# Fitting a helical minibinder to a bacterial lipocalin

How should a binder cover a patch of aromatic rings that is bordered by polar and charged groups? Burying rings is generally favorable, but a polar group taken out of water usually needs a new partner. This site on a bacterial lipocalin from Sulfurospirillum poses that problem for a 67-residue minibinder. None of these binders has been made or assayed, so all structures and outcomes are computed.

Target sequence: MHKLWLMALVFLNAFAYELPTVPSVDMERYLGRWYEIARFDHSFERGCDEVEAFYTLRDDGMIGVENSCFKRATQKKNVAYGRAKVVDEVSRAKLKVTFFWPFYGDYWIVDVAEDYSYAMVSEPSKRYFWILSRTPTIDEDVLSRLLSYANYLGFDTEKIIWRTPLQRDEVRRE

Starting binder: MEELSDLERLEEMRKFFEKQMKKLVERFEEEEKNDDGDNFFLLQALEYGREQRGDFDIYIDYLKEQQ

Here is the predicted structure of the unmutated complex.
């Protein structure tokens, strides 16, 4: 009579922890511009530099998404337009994003600063990873803490692609 | 007229999904021909579509095994 999913977990440890998110997000404060400080090597961002996101409130209540990057190969700015909806009204930290309806991806706010100066974003399977900031650089102490938290959550921080090599070098010297 | 079963509803949804995927792929191929195309959002949309296709296949297979 026991649940079979408990038997699928190896009894040594309960390794199947759900990726946590922040308990509450003030979405109005989350809107606006974000600079991508760090990411994994996502196929849709290969060859992209100067990645930015811009979030707005739409008239239909969804969040407007404008993602941009500078493509090295073409030397041109590319822009993606999408929209997102909150799917957990308690926390407002779990969203679904689409760039071509009806295909949605998960967007989970794993961490966000009390003053909304930085955020860490992923999705339930931890395939995607971003560190976002209101400025193109981030304080080294903050970045060090974010990397420690990411590593604790099981992200392979050696896979990170950085916005600037100087930011990475500064963290290493610390 | 009888109500569609869960499997029949899901299979109709999958047909609609595949039709939209074909449109997305065609749009992506068109943009690849243009150097200034907006392939950035198309690549991300394609990745999302492939993930959702896999989810449909898994659930359809599950329902078939319960029948």
């Amino acid at each position: 009579m026991h649940k079979l999913w408990l038997m699928a977990l190896v009894f040594l440890n309960a390794f199947a922890y759900e990726l946590p998110t922040v308990p509450s997000v003030d979405m109005e404060r989350y809107l606006g511009r974000w600079y991508e400080i760090a990411r994994f090597d996502h196929s849709f961002e290969r060859g992209c530099d100067e990645v930015e996101a811009f979030y707005t409130l739409r008239d239909d209540g969804m969040i407007g998404v404008e993602n941009s990057c500078f493509k090295r190969a073409t030397q041109k700015k590319n822009v993606a337009y999408g929209r997102a909806k909150v799917v957990d009204e308690v926390s407002r930290a779990k969203l679904k994003v689409t760039f071509f309806w009806p295909f949605y991806g998960d967007y989970w706010i794993v961490d966000v600063a009390e003053d909304y100066s930085y955020a860490m974003v992923s999705e339930p399977s931890k395939r995607y990873f971003w560190i976002l900031s209101r400025t193109p650089t981030i304080d080294e102490d903050v970045l060090s803490r974010l990397l420690s938290y990411a590593n604790y959550l099981g992200f392979d921080t050696e896979k990170i692609i950085w916005r600037t090599p100087l930011q990475r070098d500064e963290v290493r010297r610390e | 007229m009888e109500e569609l079963s869960d499997l029949e509803r899901l299979e109709e949804m999958r047909k609609f999904f595949e039709k939209q995927m074909k449109k997305l792929v065609e749009r992506f191929e068109e943009e690849e021909k243009n150097d200034d195309g907006d392939n950035f959002f198309l690549l991300q949309a394609l990745e999302y579509g492939r993930e959702q296709r896999g989810d449909f296949d898994i659930y359809i297979d599950y329902l078939k095994e319960q029948q």

The binder's first helix lies against the target loop running from Phe99 to Tyr104. Its second helix meets that loop too, along with target Phe44, Arg127, Tyr128 and the strands around Cys69 and Ala80. Each trial is compared with the baseline, the best design so far.

## Trial 1

Should Lys23→Arg + Phe40→His + Phe41→Ile + Gln52→Arg be avoided?

Result: Yes, predicted binding drops sharply, and the starting design remains the baseline. There, binder Phe40 covers the target around Cys69, binder Phe41 meets target Ala80 and Phe99, and binder Gln52 hydrogen-bonds to the backbone of target Tyr104. The variant cannot be placed reliably, so its contacts are unknown.

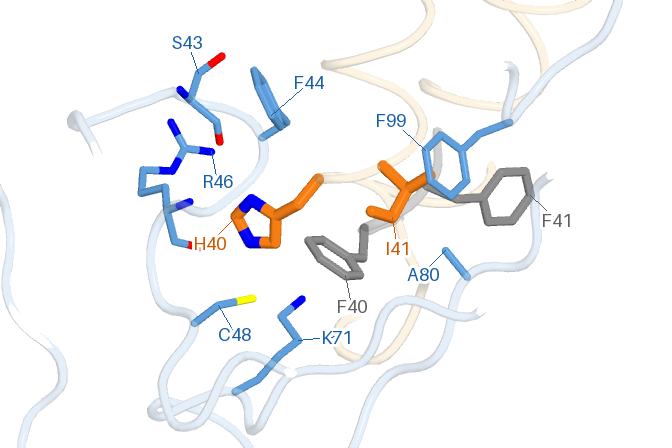
Phe40→His + Phe41→Ile near target Phe44, Cys48, Ala80 and Phe99, with old side chains gray, new ones orange and target residues blue. These views use one predicted model apiece and draw its polar contacts as dashes; the text follows the consensus of the predictions, so the two can differ.

## Trial 2

Might the Phe17→Gln + Arg27→Met + Asp35→Val + Asp38→Tyr variant be expected to bind more poorly?

Result: Yes, poorer binding is expected, and the baseline stays. Of these binder residues, only Phe17 has a firm contact, with target Phe103. Trading its ring for a polar amide may cost hydrophobic burial, though the variant's position is uncertain.

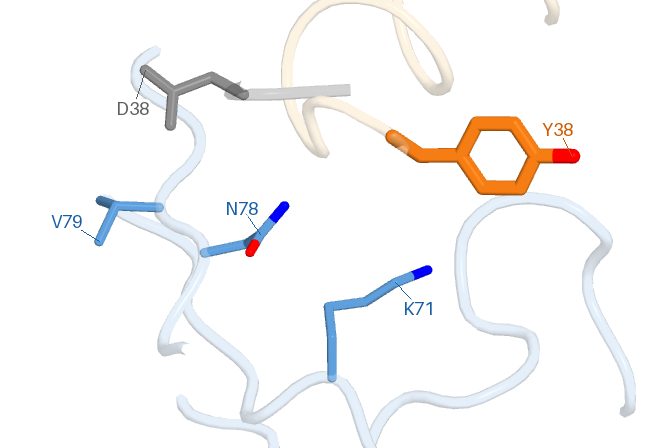
Asp38→Tyr near target Lys71, Asn78 and Val79, with the variant laid onto the earlier pose.

## Trial 3

What is the impact of Asp35→Gly + Ala45→Asp + Tyr48→Leu + Glu51→Met on predicted binding strength?

Result: It decreases greatly, and the set is dropped. No dependable pose emerges. In the baseline, binder Ala45 sits against target Phe99 and Phe100, probably a poor place for a carboxylate. Leucine also removes binder Tyr48's ring from beside target Phe103 and Tyr104.

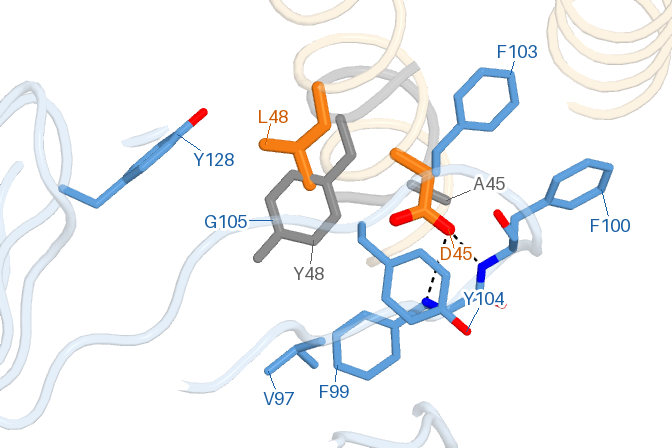
Tyr48→Leu + Ala45→Asp near target Phe99, Phe100, Phe103 and Tyr104.

## Trial 4

Does Asp36→Asn + Phe41→Glu + Tyr48→Asn + Gly49→Lys reduce the binder's predicted affinity?

Result: Yes, it seems to fall steeply, so the baseline holds. Binder Phe41 and Tyr48 originally touch target Phe99, while binder Gly49 grazes target Phe103. Polar and charged replacements plausibly suit these rings badly, but no trustworthy arrangement is available to check.

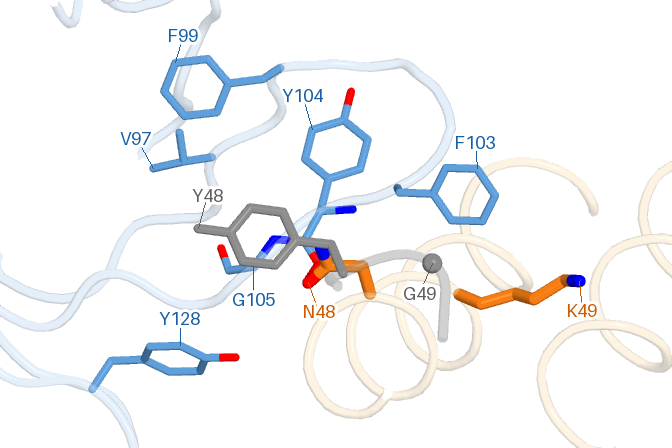
Tyr48→Asn + Gly49→Lys near target Phe99, Phe103 and Tyr104.

## Trial 5

Does Met21→Leu + Asp38→Ala leave predicted binding better or worse than the baseline?

Result: Neither; it looks about equal, and the pair is not adopted. Binder Leu21 only brushes target Phe103, where methionine rests firmly, and binder position 38 stays marginal. The binder's Ala45 and Tyr48 also ease off target Phe99, and its Glu51 loses packing against target Arg127. The contacts do not explain why these losses cost so little.

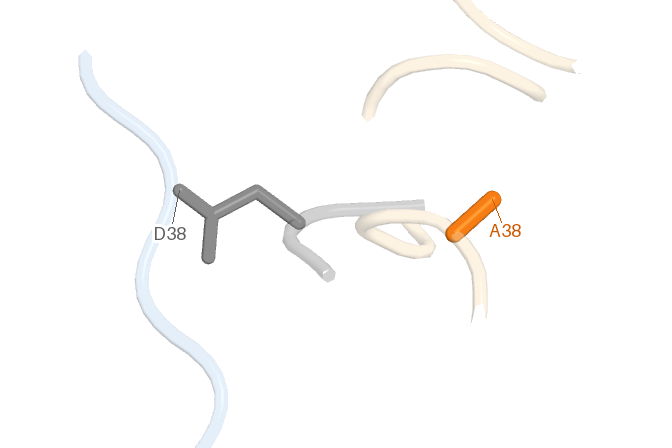
Asp38→Ala, with the old binder laid onto the new pose and no target residue close enough to draw.

## Trial 6

Statement: Glu51→Ile would impair recognition of the target. True?

Result: Not true; recognition is predicted to improve, and Ile51 enters the baseline. Binder Glu51 forms a salt bridge with target Arg127 and a hydrogen bond with target Tyr128. Isoleucine gives up both but still leans on the arginine. Elsewhere, binder Leu42 gains target Phe100, while binder Phe40 loses target Asn67 and Ser68. Exposed salt bridges often yield little because water competes for both charges, so a branched hydrocarbon against arginine's long side chain may be the better trade.

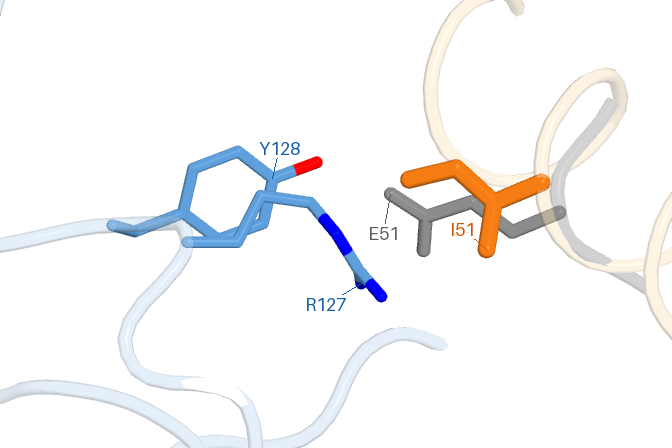
Glu51→Ile beside target Arg127 and Tyr128.

## Trial 7

Should Phe16→Ile + Gln52→Ile be avoided?

Result: Yes, computed binding drops heavily, and neither mutation is kept. Binder Phe16 lies against target Trp101 and Pro102, whereas isoleucine finds no lasting contact. Binder Ile52 still touches target Phe103, but lacks glutamine's amide for bonding to the backbone of target Tyr104. Either loss could contribute.

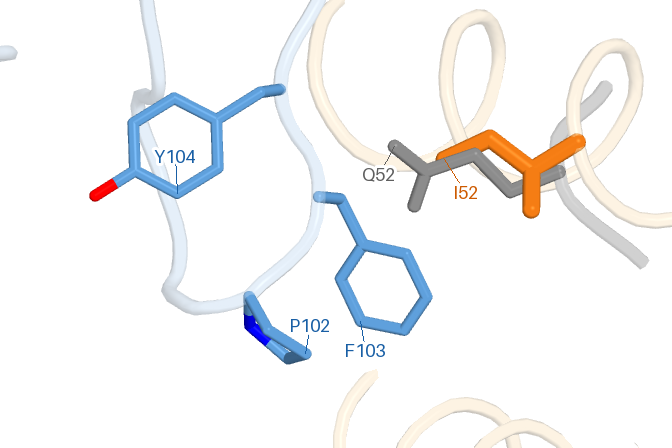
Gln52→Ile beside target Pro102, Phe103 and Tyr104.

## Trial 8

Might Leu42→Val + Glu47→Asp + Tyr48→Ala + Tyr62→Val be expected to weaken binding?

Result: Yes, far poorer binding is expected, and the baseline stands. Binder Tyr48 spans target Phe99, Phe103, Tyr104, Gly105 and Tyr128, so alanine would probably leave a gap. Binder residues 42 and 47, facing target Phe100 and Tyr128 respectively, also shorten. The variant's fit is unresolved, and the effects cannot be separated.

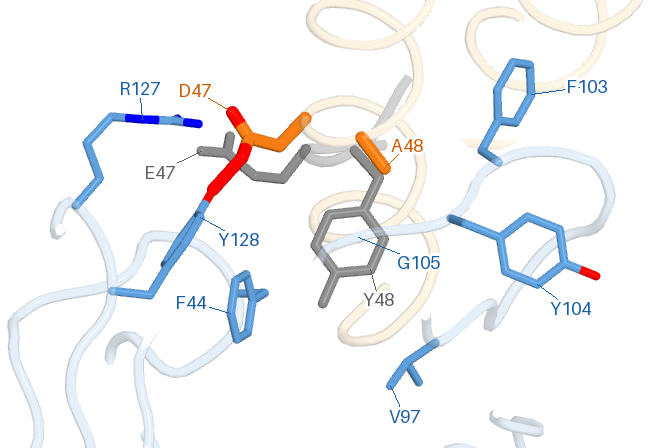
Tyr48→Ala + Glu47→Asp near target Phe44, Phe103, Tyr104 and Tyr128.

## Trial 9

How does Phe17→His + Tyr48→Phe affect modelled binding strength?

Result: It decreases greatly, and the pair is discarded. The more polar binder His17 keeps target Phe103 but loses Pro102. Binder Phe48 retains all of tyrosine's neighbors, while binder Ala45 loses target Phe99. These modest changes do not explain so large a fall; the histidine, the missing hydroxyl or both may matter.

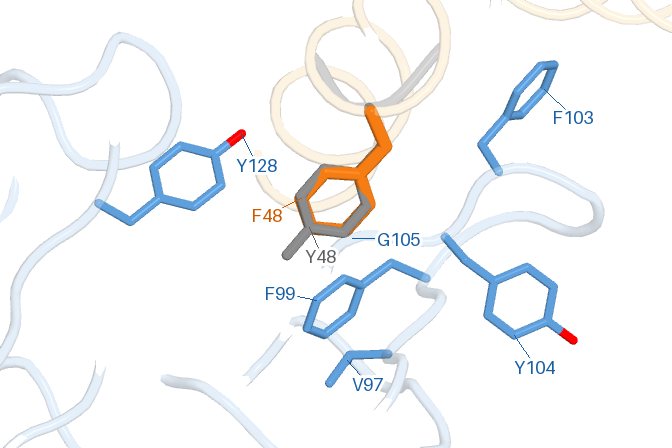
Tyr48→Phe among target Phe99, Phe103, Tyr104 and Tyr128.

## Trial 10

Does Phe16→Tyr + Phe41→Ile + Glu47→Arg + Gly49→Val reduce computed affinity?

Result: Yes, it seems much lower, leaving the baseline unchanged. Binder Glu47 touches target Phe44 and hydrogen-bonds to Tyr128; arginine reverses its charge. Valine adds bulk where binder Gly49 skims target Phe103. Both are only possible causes, since the variant has no credible pose.

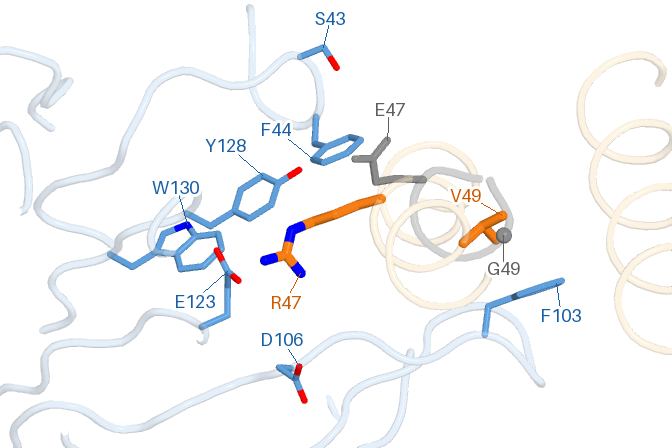
Glu47→Arg + Gly49→Val near target Ser43, Phe44, Phe103 and Tyr128.

## Trial 11

Is predicted binding better or worse with Phe16→Lys + Phe40→Asn + Phe41→Trp + Gln52→Asn?

Result: Much worse, and the set is rejected. Polar side chains replace the binder rings covering target Trp101 and Cys69, tryptophan adds bulk near target Ala80, and the amide reaching target Tyr104 shortens. Lost nonpolar cover is a reasonable guess, but the new contacts cannot be established.

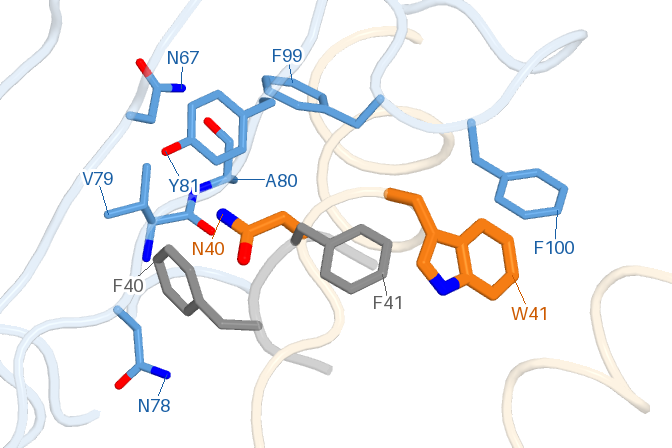
Phe40→Asn + Phe41→Trp near target Asn78, Val79, Ala80 and Phe99, with the variant laid onto the earlier pose.

## Trial 12

Statement: Phe16→Ser + Leu43→Phe + Gln44→Asp + Tyr48→Trp would impair recognition. True?

Result: True, predicted recognition is severely impaired, and the baseline remains. Serine removes the binder ring beside target Trp101, and aspartate brings charge near target Phe44 and Phe99. Larger residues at binder positions 43 and 48 might also crowd the interface, although how this variant would sit is unclear.

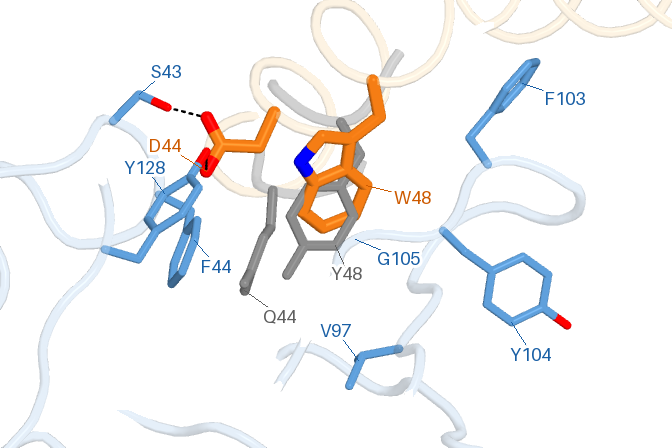
Tyr48→Trp + Gln44→Asp near target Phe44, Phe103, Tyr104 and Tyr128.

## Trial 13

Should Gln52→Asn be avoided?

Result: Yes, predicted binding drops, so glutamine stays. Binder Asn52 preserves both the contact with target Phe103 and the hydrogen bond to the Tyr104 backbone. However, binder Leu42 loses target Phe100 and binder Tyr48 loses target Tyr128, while binder Gly37 gains a backbone hydrogen bond with target Asn78. Asparagine is one methylene shorter, so keeping its bond may pull the helix away from its best fit.

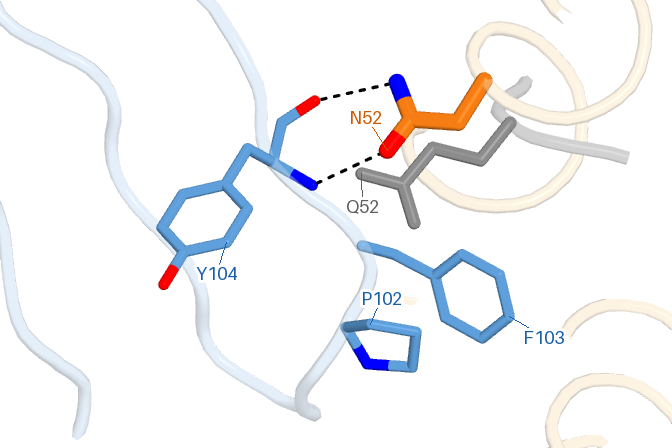
Gln52→Asn beside target Pro102, Phe103 and Tyr104.

## Trial 14

Might the Gln20→Met + Ile51→Met variant be expected to bind more poorly?

Result: Yes, much poorer binding is expected, and it is set aside. Binder Met20 keeps glutamine's partners, target Pro102 and Phe103. Binder Met51 reaches target Gly105, Asp106, Glu123 and Tyr128, and makes a backbone hydrogen bond with target Arg127. But the binder shifts: its Phe16 leaves target Trp101 and Pro102, and its Leu42 leaves target Phe100. The new contacts apparently cannot make up for uncovering that aromatic loop.

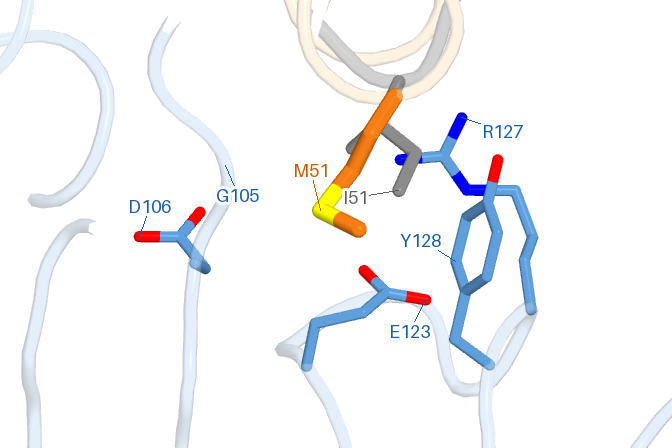
Ile51→Met near target Asp106, Glu123, Arg127 and Tyr128, with the old binder laid onto the new pose.

## Trial 15

What does Phe40→Ala + Phe41→Ile + Glu47→Lys + Tyr48→Phe do to predicted binding strength?

Result: It decreases sharply, and nothing carries forward. Alanine offers little to cover target Cys69 and Ala80, lysine replaces the acid bonded to target Tyr128, and binder position 48 loses its hydroxyl. With the complex too uncertain to interpret, the cause remains open.

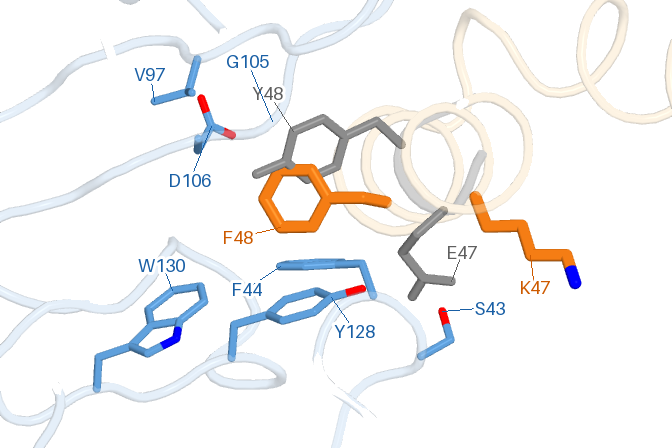
Tyr48→Phe + Glu47→Lys near target Ser43, Phe44, Gly105 and Tyr128.

## Trial 16

Does Asp35→Glu + Gly37→Glu + Phe40→Ile + Phe41→Gly reduce modelled affinity?

Result: No, it seems to increase, and all four mutations join the baseline. Binder Ile40 loses target Cys48 but still covers Cys69, Asn78, Val79 and Ala80. Binder Gly41 only grazes target Ala80 and Phe99, binder Phe16 loses target Pro102, and neither new glutamate holds a contact. Rings thus appear dispensable at binder positions 40 and 41. Less bulk may suit the target's strands, but the contacts do not account for the gain, and no single mutation can be credited.

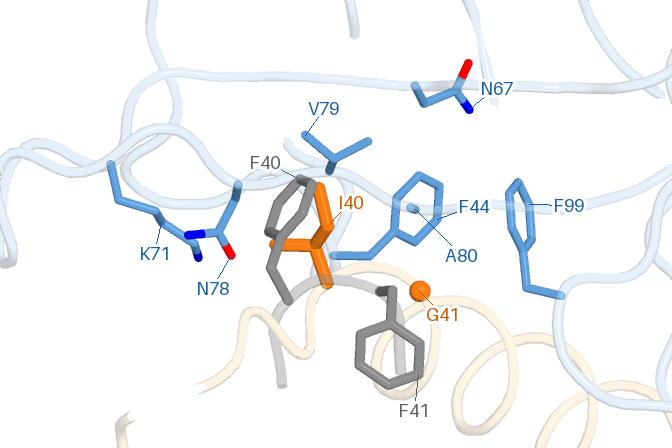
Phe40→Ile + Phe41→Gly near target Asn78, Val79, Ala80 and Phe99.

## Trial 17

Does Met21→Phe + Glu47→Asp leave predicted binding better or worse than the baseline?

Result: Better, and both mutations are kept. Binder Phe21 meets target Phe103 as methionine does, now offering a ring to a ring. Binder Asp47 keeps target Phe44 and the hydrogen bond to Tyr128, but gives up glutamate's bond to target Ser43 and its packing against Tyr128. Aromatic contact could help, as could a shorter acid with less flexibility to lose.

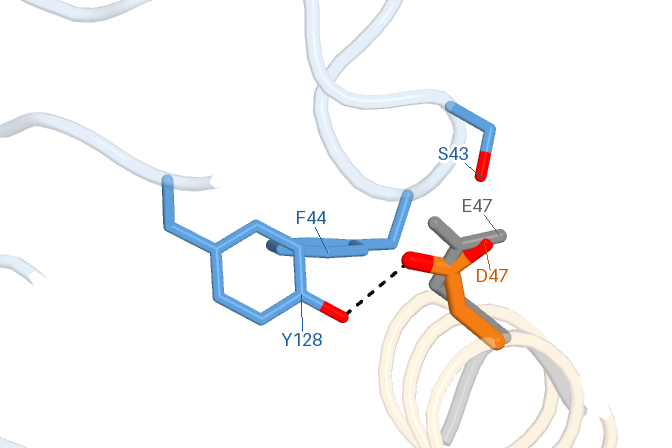
Glu47→Asp beside target Ser43, Phe44 and Tyr128.

## Trial 18

Statement: Phe16→Leu + Asp47→Glu would impair recognition. True?

Result: True, recognition is predicted to suffer, and the baseline is retained. Binder Glu47 regains the bond to target Ser43 and the packing against Tyr128. Meanwhile, binder Leu16 fails to hold target Trp101, and binder Phe17 loses target Pro102. The missing ring is a plausible cause, echoing trial 7, though the longer acid may also contribute.

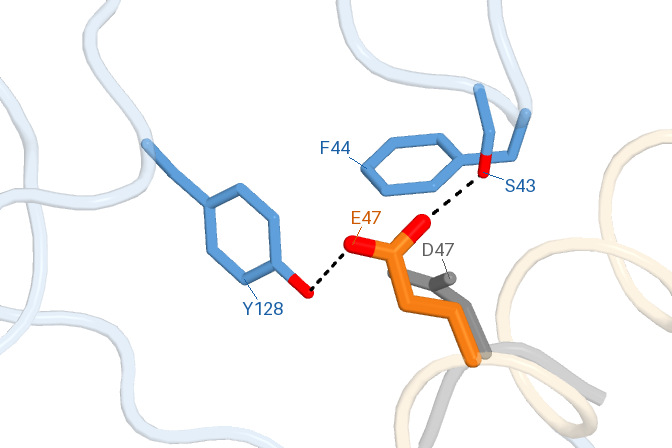
Asp47→Glu beside target Ser43, Phe44 and Tyr128.

## What this target wants from a binder

The best design comes from trial 17 and is predicted to bind far better than the start. It carries Met21→Phe + Asp35→Glu + Gly37→Glu + Phe40→Ile + Phe41→Gly + Glu47→Asp + Glu51→Ile.

Final binder: MEELSDLERLEEMRKFFEKQFKKLVERFEEEEKNEDEDNIGLLQALDYGRIQRGDFDIYIDYLKEQQ

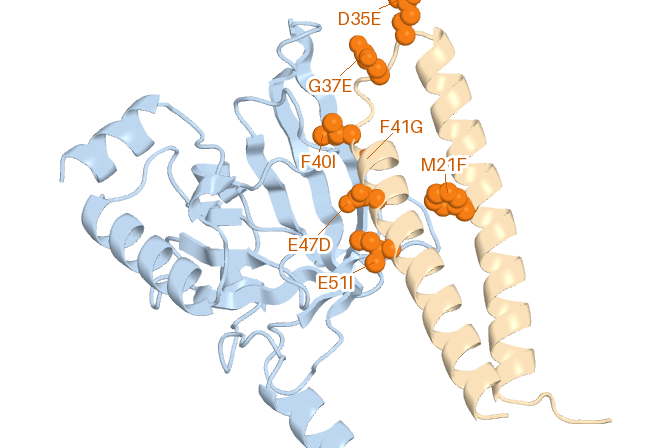
The final complex, with the target pale blue, the binder pale orange and side chains that differ from the start as orange spheres.

The predictions favor broad nonpolar cover for the target's Phe99 to Tyr104 loop. Binder Phe16, Phe17, Phe21 and Tyr48 supply rings, supported by Leu24, Leu42 and Ala45. Against the target's strands, isoleucine suffices at binder position 40, with glycine beside it. At binder position 47 they favor an acid that hydrogen-bonds to target Tyr128, with aspartate in the best combination.

The clearest preferences come from single mutations. Binder position 51 favors isoleucine over glutamate beside target Arg127, despite the lost salt bridge. Binder position 52 favors glutamine over asparagine for reaching the backbone of target Tyr104.

The predictions discourage replacing binder Phe16, Phe17 or Tyr48, putting a positive charge at 47, adding charge at 44 or 45, enlarging Gly49, and using methionine at 51. Each of these cautions is tentative, because it rests on mutations made in combination.